A nanobody against a Vulcanimicrobiota peptidylprolyl isomerase

The starting design was a 115-residue nanobody (VHH) that sat against several loops of its target, using both its CDRs and its framework. The target was a peptidylprolyl isomerase from a Vulcanimicrobiota bacterium, possibly one domain of the full protein. All structures and effects on binding described here were computed, not measured.

Target sequence: MLEKAVAPQVKVSDADVKAYFDKNHALFDKPEQVKARHILVADAKTAQTVLAKLKADASDANWLALAKQYSTDPSTKDKGGDLGYFGRGQMVPAFQDAAFGAKVGQIVGPVKSPFGYHVIQVEDKKPATKATFANTKDQIKTQLTQQQEAQQVPLFLQQLRSNAKIDVSDDRYKDAFPPPVTPAPVTSTAPAPAATK

Starting nanobody: QVQLQESGGGLVQAGGSLRLSCAASGSTVSGNVITWYRQAPGKQREWVATMSSSGEIEYASSVEGRFTLSRDNAKNTVYLQMNSLKPEDTAVYYCNLWTQRGTYWGQGTQVTVSS

Backbone model:
């Protein structure tokens, strides 16, 4: 109901999208990413043992078993050490350099970090890409439309109070007109670390 | 229960300074690993600095020379001194405590650097 009432008054022109792109295009560049898994242990000797075992058997089943048995990384030990995809700037330097420097499929280690010693396997790499207007215009239009819709809801509520003298304690209006919805940003206050920090 | 509380964020002009604090309860900062991360709107979380359990410190290249990480064991608190701030430093800053029993996050503190 509310979204339908706001949407007819929100207009993002093609010129608005182009101007936004011209000013902001670097924000839409995609960085190089790697997908990796790791096992973190407290000492180099244990890391060498894990490395030898993984070089002998690099199967997903063995990764799962060895991560559960050996890893001190509580966030990944039950997931076979899976870190998913990450870019540069998300991990401590020694881990980042090892992961981005390895070839797909390569198992490297021991890699020392403040957390201990890592055995790392790179599973995939995605190259960096530069944004173009053609490949970002739809995303930009959606983004600007959502921004304008979020701004229109507060203005609509303000007009209702001015025209009808709405009691601010009236729960009907608090529930009907929630704050502009952005994805729950503060849920990121407990983000999983991208590395075994 | 381990809890972390960040504080010290705010609005500051470019070139200015802020000191962030991360106060811990339920576990010590001494003997554990402390990391600061930051996340700007619409961007991936970025590693900023780590202090190892032995007190060795590493910084991201984007902040090295401008930020200083320190620890006060008596107050069970970690500090991030941020000097020569740039608009690019605008983000929510999170502290993370890594222990043998788990990892713990604060709720974050907003830092806004105006040009």
């Amino acid at each position: 109901m509310l979204e339908k009432a706001v949407a007819p008054q929100v207009k993002v022109s093609d010129a608005d999208v182009k101007a936004y792109f011209d000013k902001n295009h670097a924000l839409f560049d995609k960085p190089e990413q790697v997908k990796a898994r790791h096992i973190l242990v407290a000492d180099a000797k244990t890391a060498q043992t894990v490395l030898a075992k993984l070089k002998a058997d690099a199967s997903d089943a063995n990764w799962l078993a060895l991560a559960k048995q050996y890893s001190t990384d509580p966030s990944t030990k039950d997931k076979g050490g899976d870190l998913g995809y990450f870019g540069r700037g998300q991990m401590v330097p020694a881990f980042q350099d090892a992961a981005f420097g390895a070839k797909v499929g390569q198992i490297v280690g021991p890699v020392k970090s403040p957390f201990g010693y890592h055995v790392i396997q790179v599973e995939d790499k995605k190259p960096a890409t530069k944004a173009t207007f053609a490949n970002t215009k739809d995303q930009i239009k959606t983004q600007l439309t959502q921004q304008q819709e979020a701004q229109q809801v507060p203005l609509f509520l303000q007009q209702l109070r001015s025209n009808a003298k709405i009691d601010v304690s009236d729960d009907r209006y608090k529930d009907a007109f929630p704050p502009p919805v952005t994805p729950a940003p503060v849920t990121s206050t407990a983000p999983a670390p991208a590395a075994t920090k | 229960q381990v809890q972390l509380q960040e504080s010290g964020g705010g609005l500051v002009q470019a070139g200015g300074s802020l000191r962030l604090s991360c106060a811990a309860s339920g576990s010590t900062v001494s003997g554990n690993v402390i990391t600061w991360y930051r996340q700007a709107p619409g961007k991936q979380r970025e590693w900023v600095a780590t202090m190892s359990s032995s007190g060795e410190i590493e910084y991201a290249s984007s902040v090295e020379g401008r930020f200083t990480l320190s620890r006060d064991n008596a107050k069970n608190t970690v500090y991030l001194q941020m000097n020569s701030l740039k608009p690019e430093d605008t983000a929510v800053y999170y502290c993370n405590l890594w222990t043998q029993r788990g990892t713990y996050w604060g709720q974050g503190t907003q830092v806004t650097v105006s040009s």

Numbering is sequential along each chain, not by an antibody scheme. In CDR3, W98 lay against target L40, T72, D73, P74, F115 and T196. V33 in CDR1 also met target F115, while T50 and S52 in CDR2 rested on target P114.

In the framework, W47 formed a backbone-to-backbone hydrogen bond with target G89 and covered V92 and P93, and Q44 met target Q90. R45, Y94 and W105 reached the target's C-terminal tail at P191, S188 and A190, respectively. Each trial mutated the parent sequence, meaning the best design up to that point.

Trial 1. N96K and T103S changed CDR3, where N96 had no lasting contact and T103 grazed target P74. In silico, affinity declined sharply relative to the parent sequence. The model could not place the variant reliably. A long, charged lysine may have fitted poorly at 96, but the mutations were not separated.

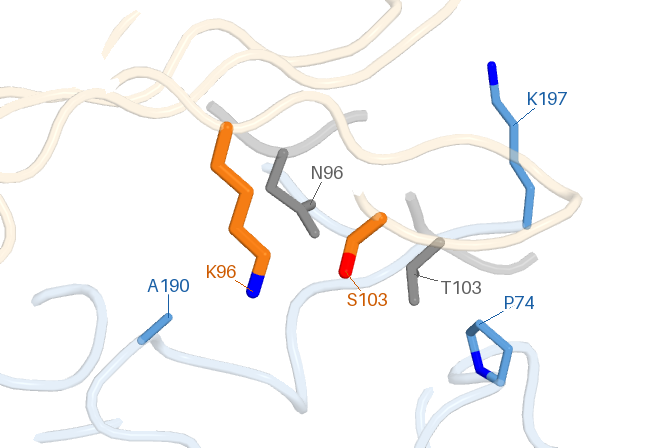
T103S and N96K near target P74, A190 and K197, with old side chains gray, new ones orange and target residues blue. Throughout, dashed lines are the polar contacts of just the one model drawn; the discussion ignores those that don't recur across predictions.

Trial 2. V33Y and T35V altered CDR1, where V33 leaned on target F115 and T35 only brushed it. The predicted call was much worse. No dependable binding mode emerged. Tyrosine may have crowded F115, though losing the hydroxyl at 35 could also have mattered.

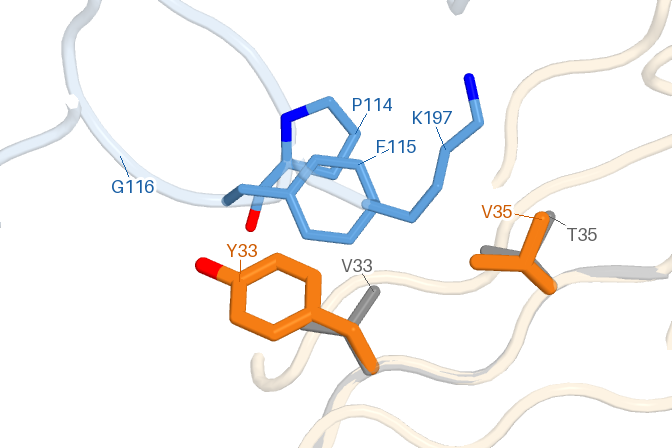
V33Y and T35V, overlaid on the earlier pose, near target P114 and F115.

Trial 3. W98F shrank the ring lying among target L40, P74, F115 and their neighbors, and T103S trimmed the residue grazing P74. Carrying both, the modelled complex appeared more stable, and this became the parent sequence. The pose shifted: F98 kept L40, P74 and F115, S103 still skimmed P74, and binder R45 stopped resting on target P191. The smaller ring may have seated better in this nonpolar patch, although neither mutation was tested alone.

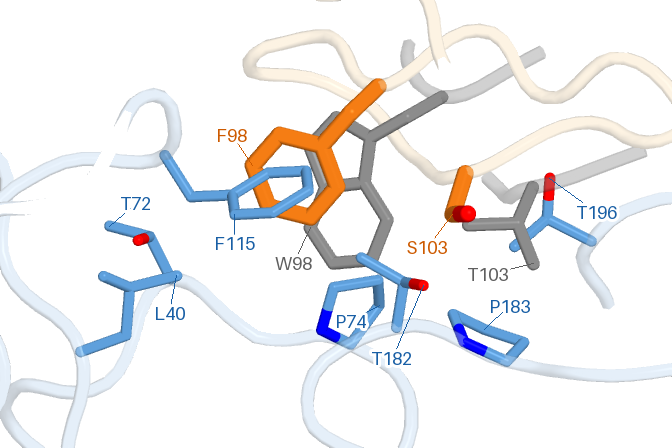
W98F and T103S with target L40, T72, P74 and F115.

Trial 4. F98I replaced the ring that contacted target L40, P74 and F115. The predicted binding outlook was strongly negative. The variant had no convincing placement. Since isoleucine is also hydrophobic, the site probably needed the flat face of an aromatic ring, which stacks well against proline and phenylalanine.

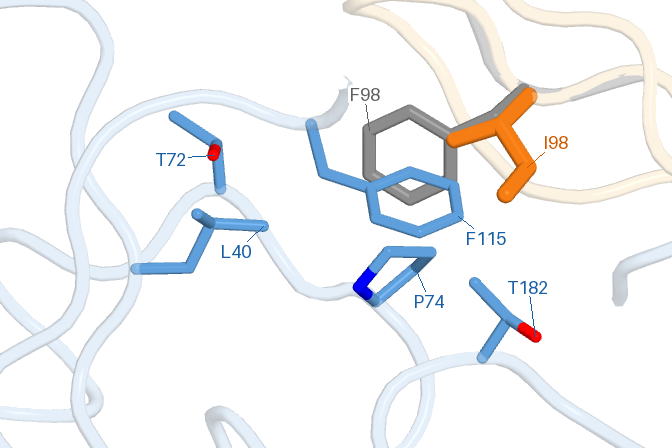
F98I, overlaid on the earlier pose, near target L40, P74 and F115.

Trial 5. F98V changed the same ring, alongside Y104H at a CDR3 position without a persistent contact. By the model's reckoning, the variant was a far weaker binder than the parent sequence. Its position on the target was uncertain. This fitted a need for an aromatic residue at 98, though Y104H may have contributed.

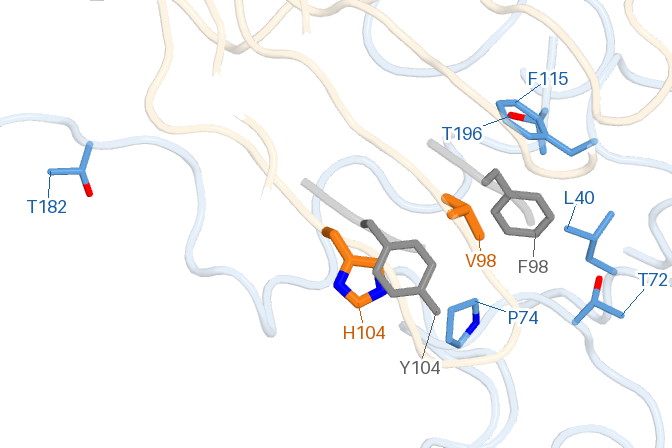
F98V and Y104H with target L40, P74, F115 and T196.

Trial 6. T50S and S52N altered the CDR2 residues resting on target P114, and Y104H changed a residue that stayed off the target. Introducing them greatly decreased predicted affinity. No reliable complex was obtained. Removing the methyl group of T50 may have loosened the fit against proline, but the cause was not isolated.

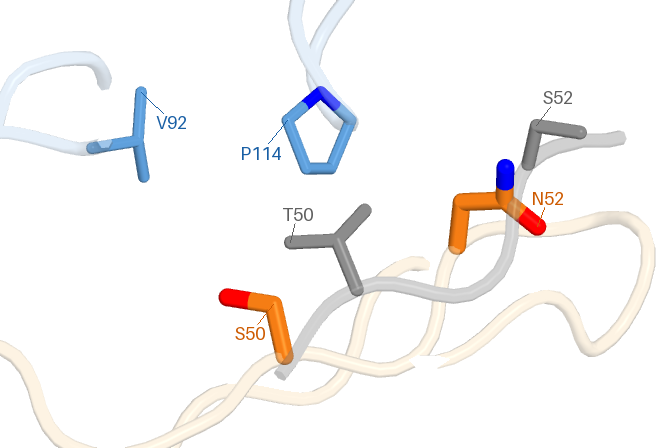
T50S and S52N beside target V92 and P114.

Trial 7. S53R lengthened a CDR2 residue that had no regular contact. In silico, affinity was on par with the parent sequence, which was retained. The pose moved, and R53 lightly touched target P114 and F115. The position seemed to have room for a long side chain, with little gained from such glancing contact.

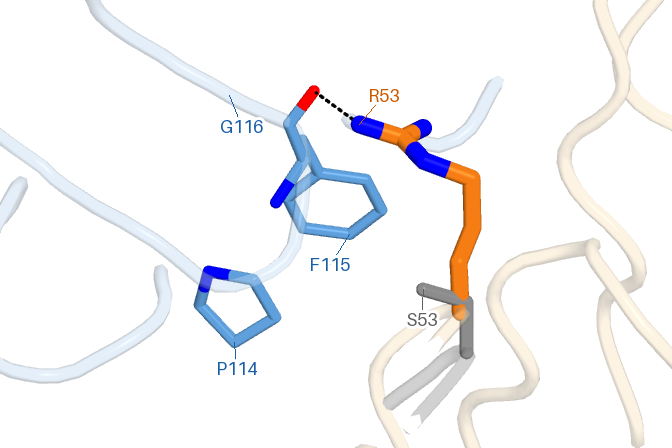
S53R near target P114, F115 and G116.

Trial 8. S52V changed a residue on target P114, S103A one that skimmed P74, and Y104K one with no sustained contact. The computed call was much worse. The model found no trustworthy arrangement. Lost hydroxyls or the loss of the ring at 104, which may have supported CDR3, were possible causes.

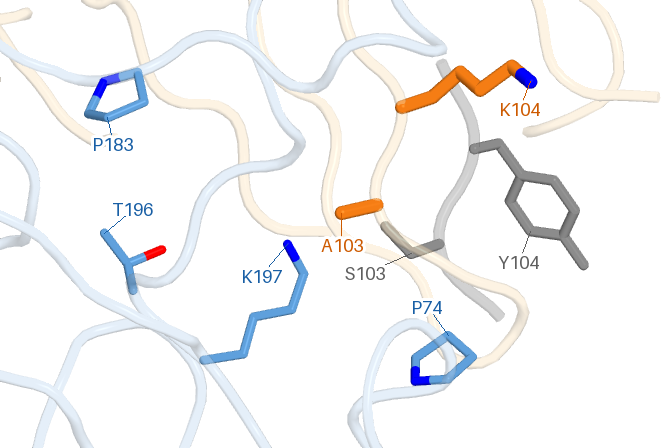
S103A and Y104K near target P74, T196 and K197.

Trial 9. F98L replaced the ring against target L40, P74 and F115, while G102N added a side chain where glycine brushed P74. Carrying these, the predicted complex appeared far less stable. Its geometry was unresolved. Leucine, like isoleucine and valine, may have been a poor substitute for a ring, and G102N could also have restricted the loop.

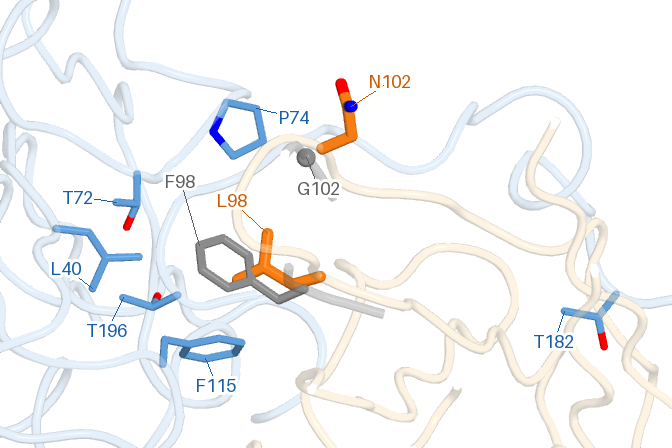
F98L and G102N with target L40, P74 and F115.

Trial 10. V33M lengthened a residue that by then contacted both target P114 and F115. The modelled binding outlook was strongly negative. The nanobody could no longer be placed with confidence. Methionine is nonpolar too, so the result suggested a close fit to the compact shape of valine.

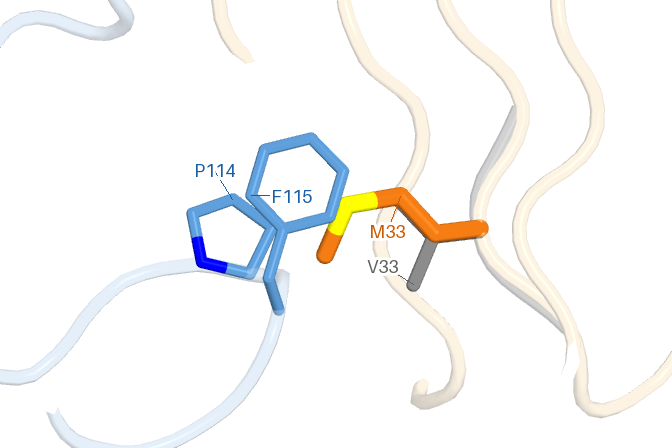
V33M, overlaid on the earlier pose, beside target P114 and F115.

Trial 11. I34V shortened a CDR1 residue that made no consistent contact. By the model's reckoning, the variant was a stronger binder, and it became the parent sequence. The pose shifted, but V34 also stayed off the target, so contacts did not explain the gain. A change within the nanobody may have adjusted how neighboring V33 was presented.

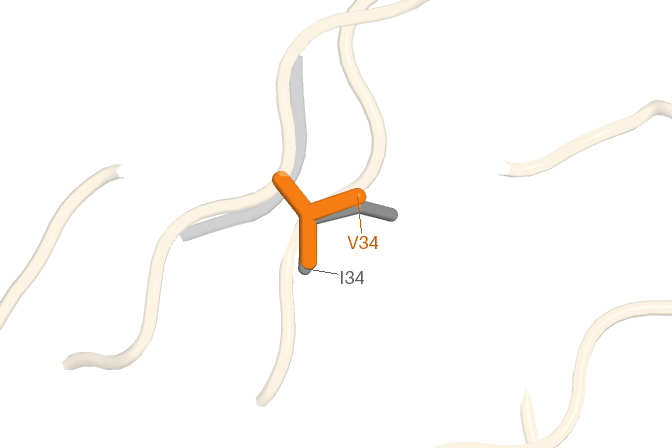
I34V, with no target residue close enough to be drawn.

Trial 12. V33I enlarged the residue on target P114 and F115, E58K reversed a CDR2 charge that grazed P93 and P114, and N96A shortened a non-contacting residue. Introducing them decreased predicted affinity steeply. No credible pose remained. Even an extra methyl group at 33 may have been too much, but either other mutation could have been responsible.

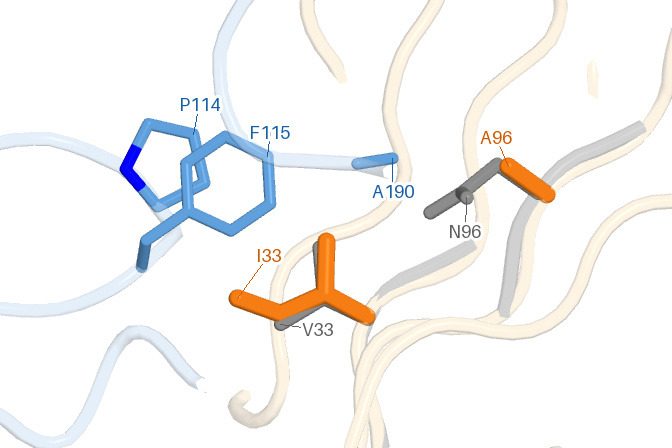
V33I and N96A, overlaid on the earlier pose, near target P114, F115 and A190.

Trial 13. V33A reduced the side chain against target P114 and F115, and S52T added a methyl group beside P114. In silico, affinity fell far below that of the parent sequence. The binding mode was undetermined. Alanine may have left a gap, which would mean that 33 needed a matched size, though S52T confounded this reading.

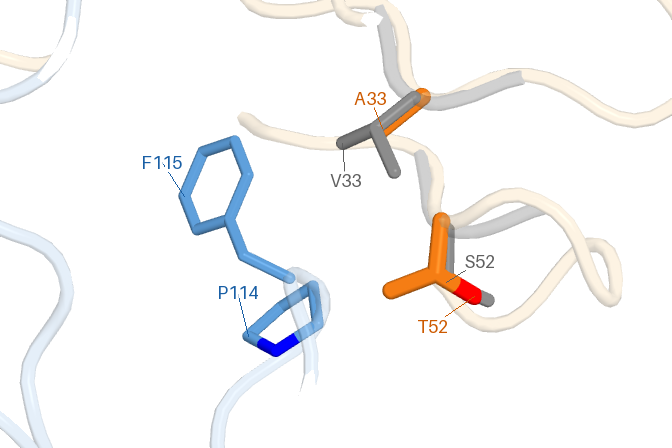
V33A and S52T, overlaid on the earlier pose, beside target P114 and F115.

Trial 14. V33K, T50F and S103F put larger side chains where the binder met target P114 and F115 (V33), rested on P114 (T50) and skimmed P74 (S103). The predicted call was much worse. The model settled on no reliable placement. Crowding and a charge against nonpolar rings were both plausible causes.

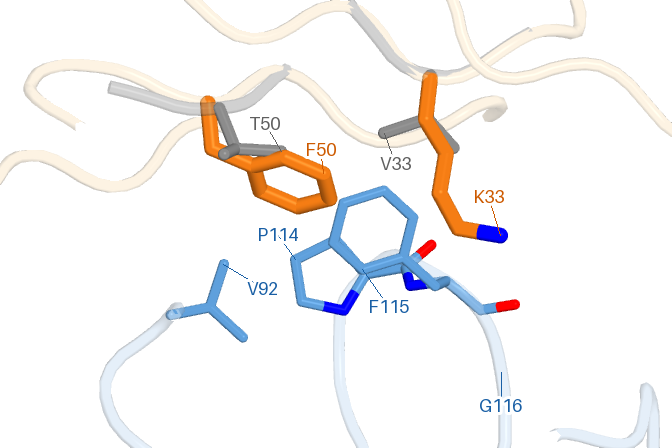
V33K and T50F, overlaid on the earlier pose, near target V92, P114 and F115.

Trial 15. S52I and E58F made CDR2 more hydrophobic, where S52 lay on target P114 and E58 brushed P93 and P114. Carrying them, the computed complex appeared much less stable. It had no well-defined pose. The surface around these prolines may have lacked room for the added bulk.

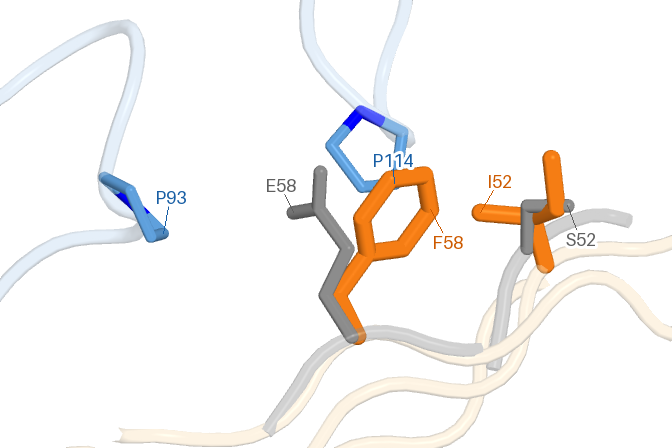
E58F and S52I, overlaid on the earlier pose, beside target P93 and P114.

Trial 16. S52D, S53R and S103D replaced serines that, respectively, rested on target P114, made no stable contact and skimmed P74. The predicted binding outlook was positive, and the variant became the parent sequence. In a shifted pose, D52 kept P114 and R53 grazed P114 and F115. D103 sat more firmly on P74 and formed a salt bridge with target K197. That charge pair was a plausible source of the gain, especially as S53R alone had been neutral in an earlier parent, but neither aspartate was tested separately.

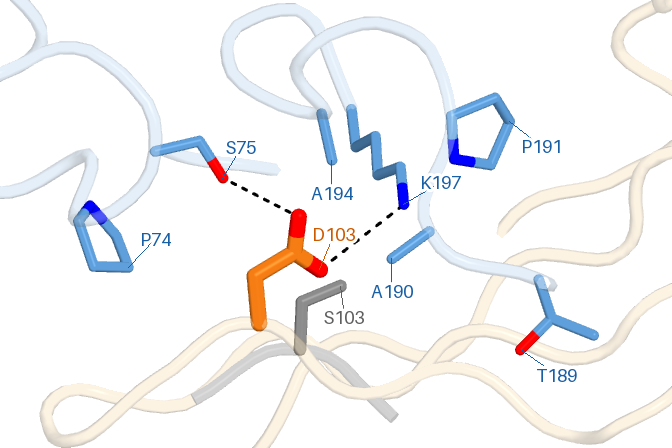
S103D with target P74, S75 and K197.

Trial 17. Q100K and R101D changed the charges of CDR3 residues with no lasting contact. By the model's reckoning, the variant was about as good a binder as the parent sequence, which was kept. The pose moved, but neither new residue engaged the target, probably because both faced solvent.

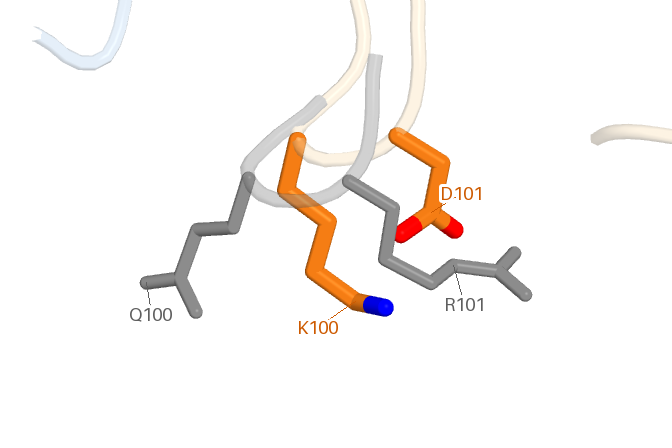
Q100K and R101D, with no target residue close enough to be drawn.

The best design came from trial 16 and carried I34V, S52D, S53R, W98F and T103D, the last by way of serine. It had a confidently modelled interface and was predicted to bind far better than the starting design.

Final nanobody: QVQLQESGGGLVQAGGSLRLSCAASGSTVSGNVVTWYRQAPGKQREWVATMDRSGEIEYASSVEGRFTLSRDNAKNTVYLQMNSLKPEDTAVYYCNLFTQRGDYWGQGTQVTVSS

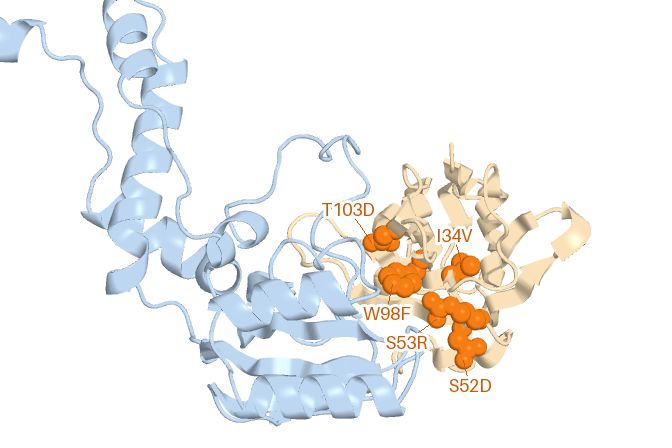
The whole final complex, with the target pale blue, the binder pale orange and side chains that differ from the start as orange spheres.

The predictions favor a binder that fits closely around the target's prolines and F115. At binder position 98 they favor an aromatic ring, phenylalanine in the best design, against target L40, D73, P74 and F115. At 33 they favor valine against target P114 and F115, with T50 and a small polar residue, serine or aspartate, at 52 beside P114. Framework W47, on target G89, M91, V92 and P93, and Q44, on target Q90, complete the interface, though neither was varied.

At the edge, the predictions favor an acidic residue at 103 that can pair with target K197. That lysine ends a probably flexible tail, so the salt bridge deserves some caution. Valine is preferred to isoleucine at 34, and positions 53, 100 and 101 tolerate the charged residues tried.

The predictions argue most clearly against an aliphatic residue at 98 or replacing V33. Added nonpolar bulk at 50, 52 or 58, and changes to N96 or Y104, also look unfavorable, but these were only tried in combination with other mutations.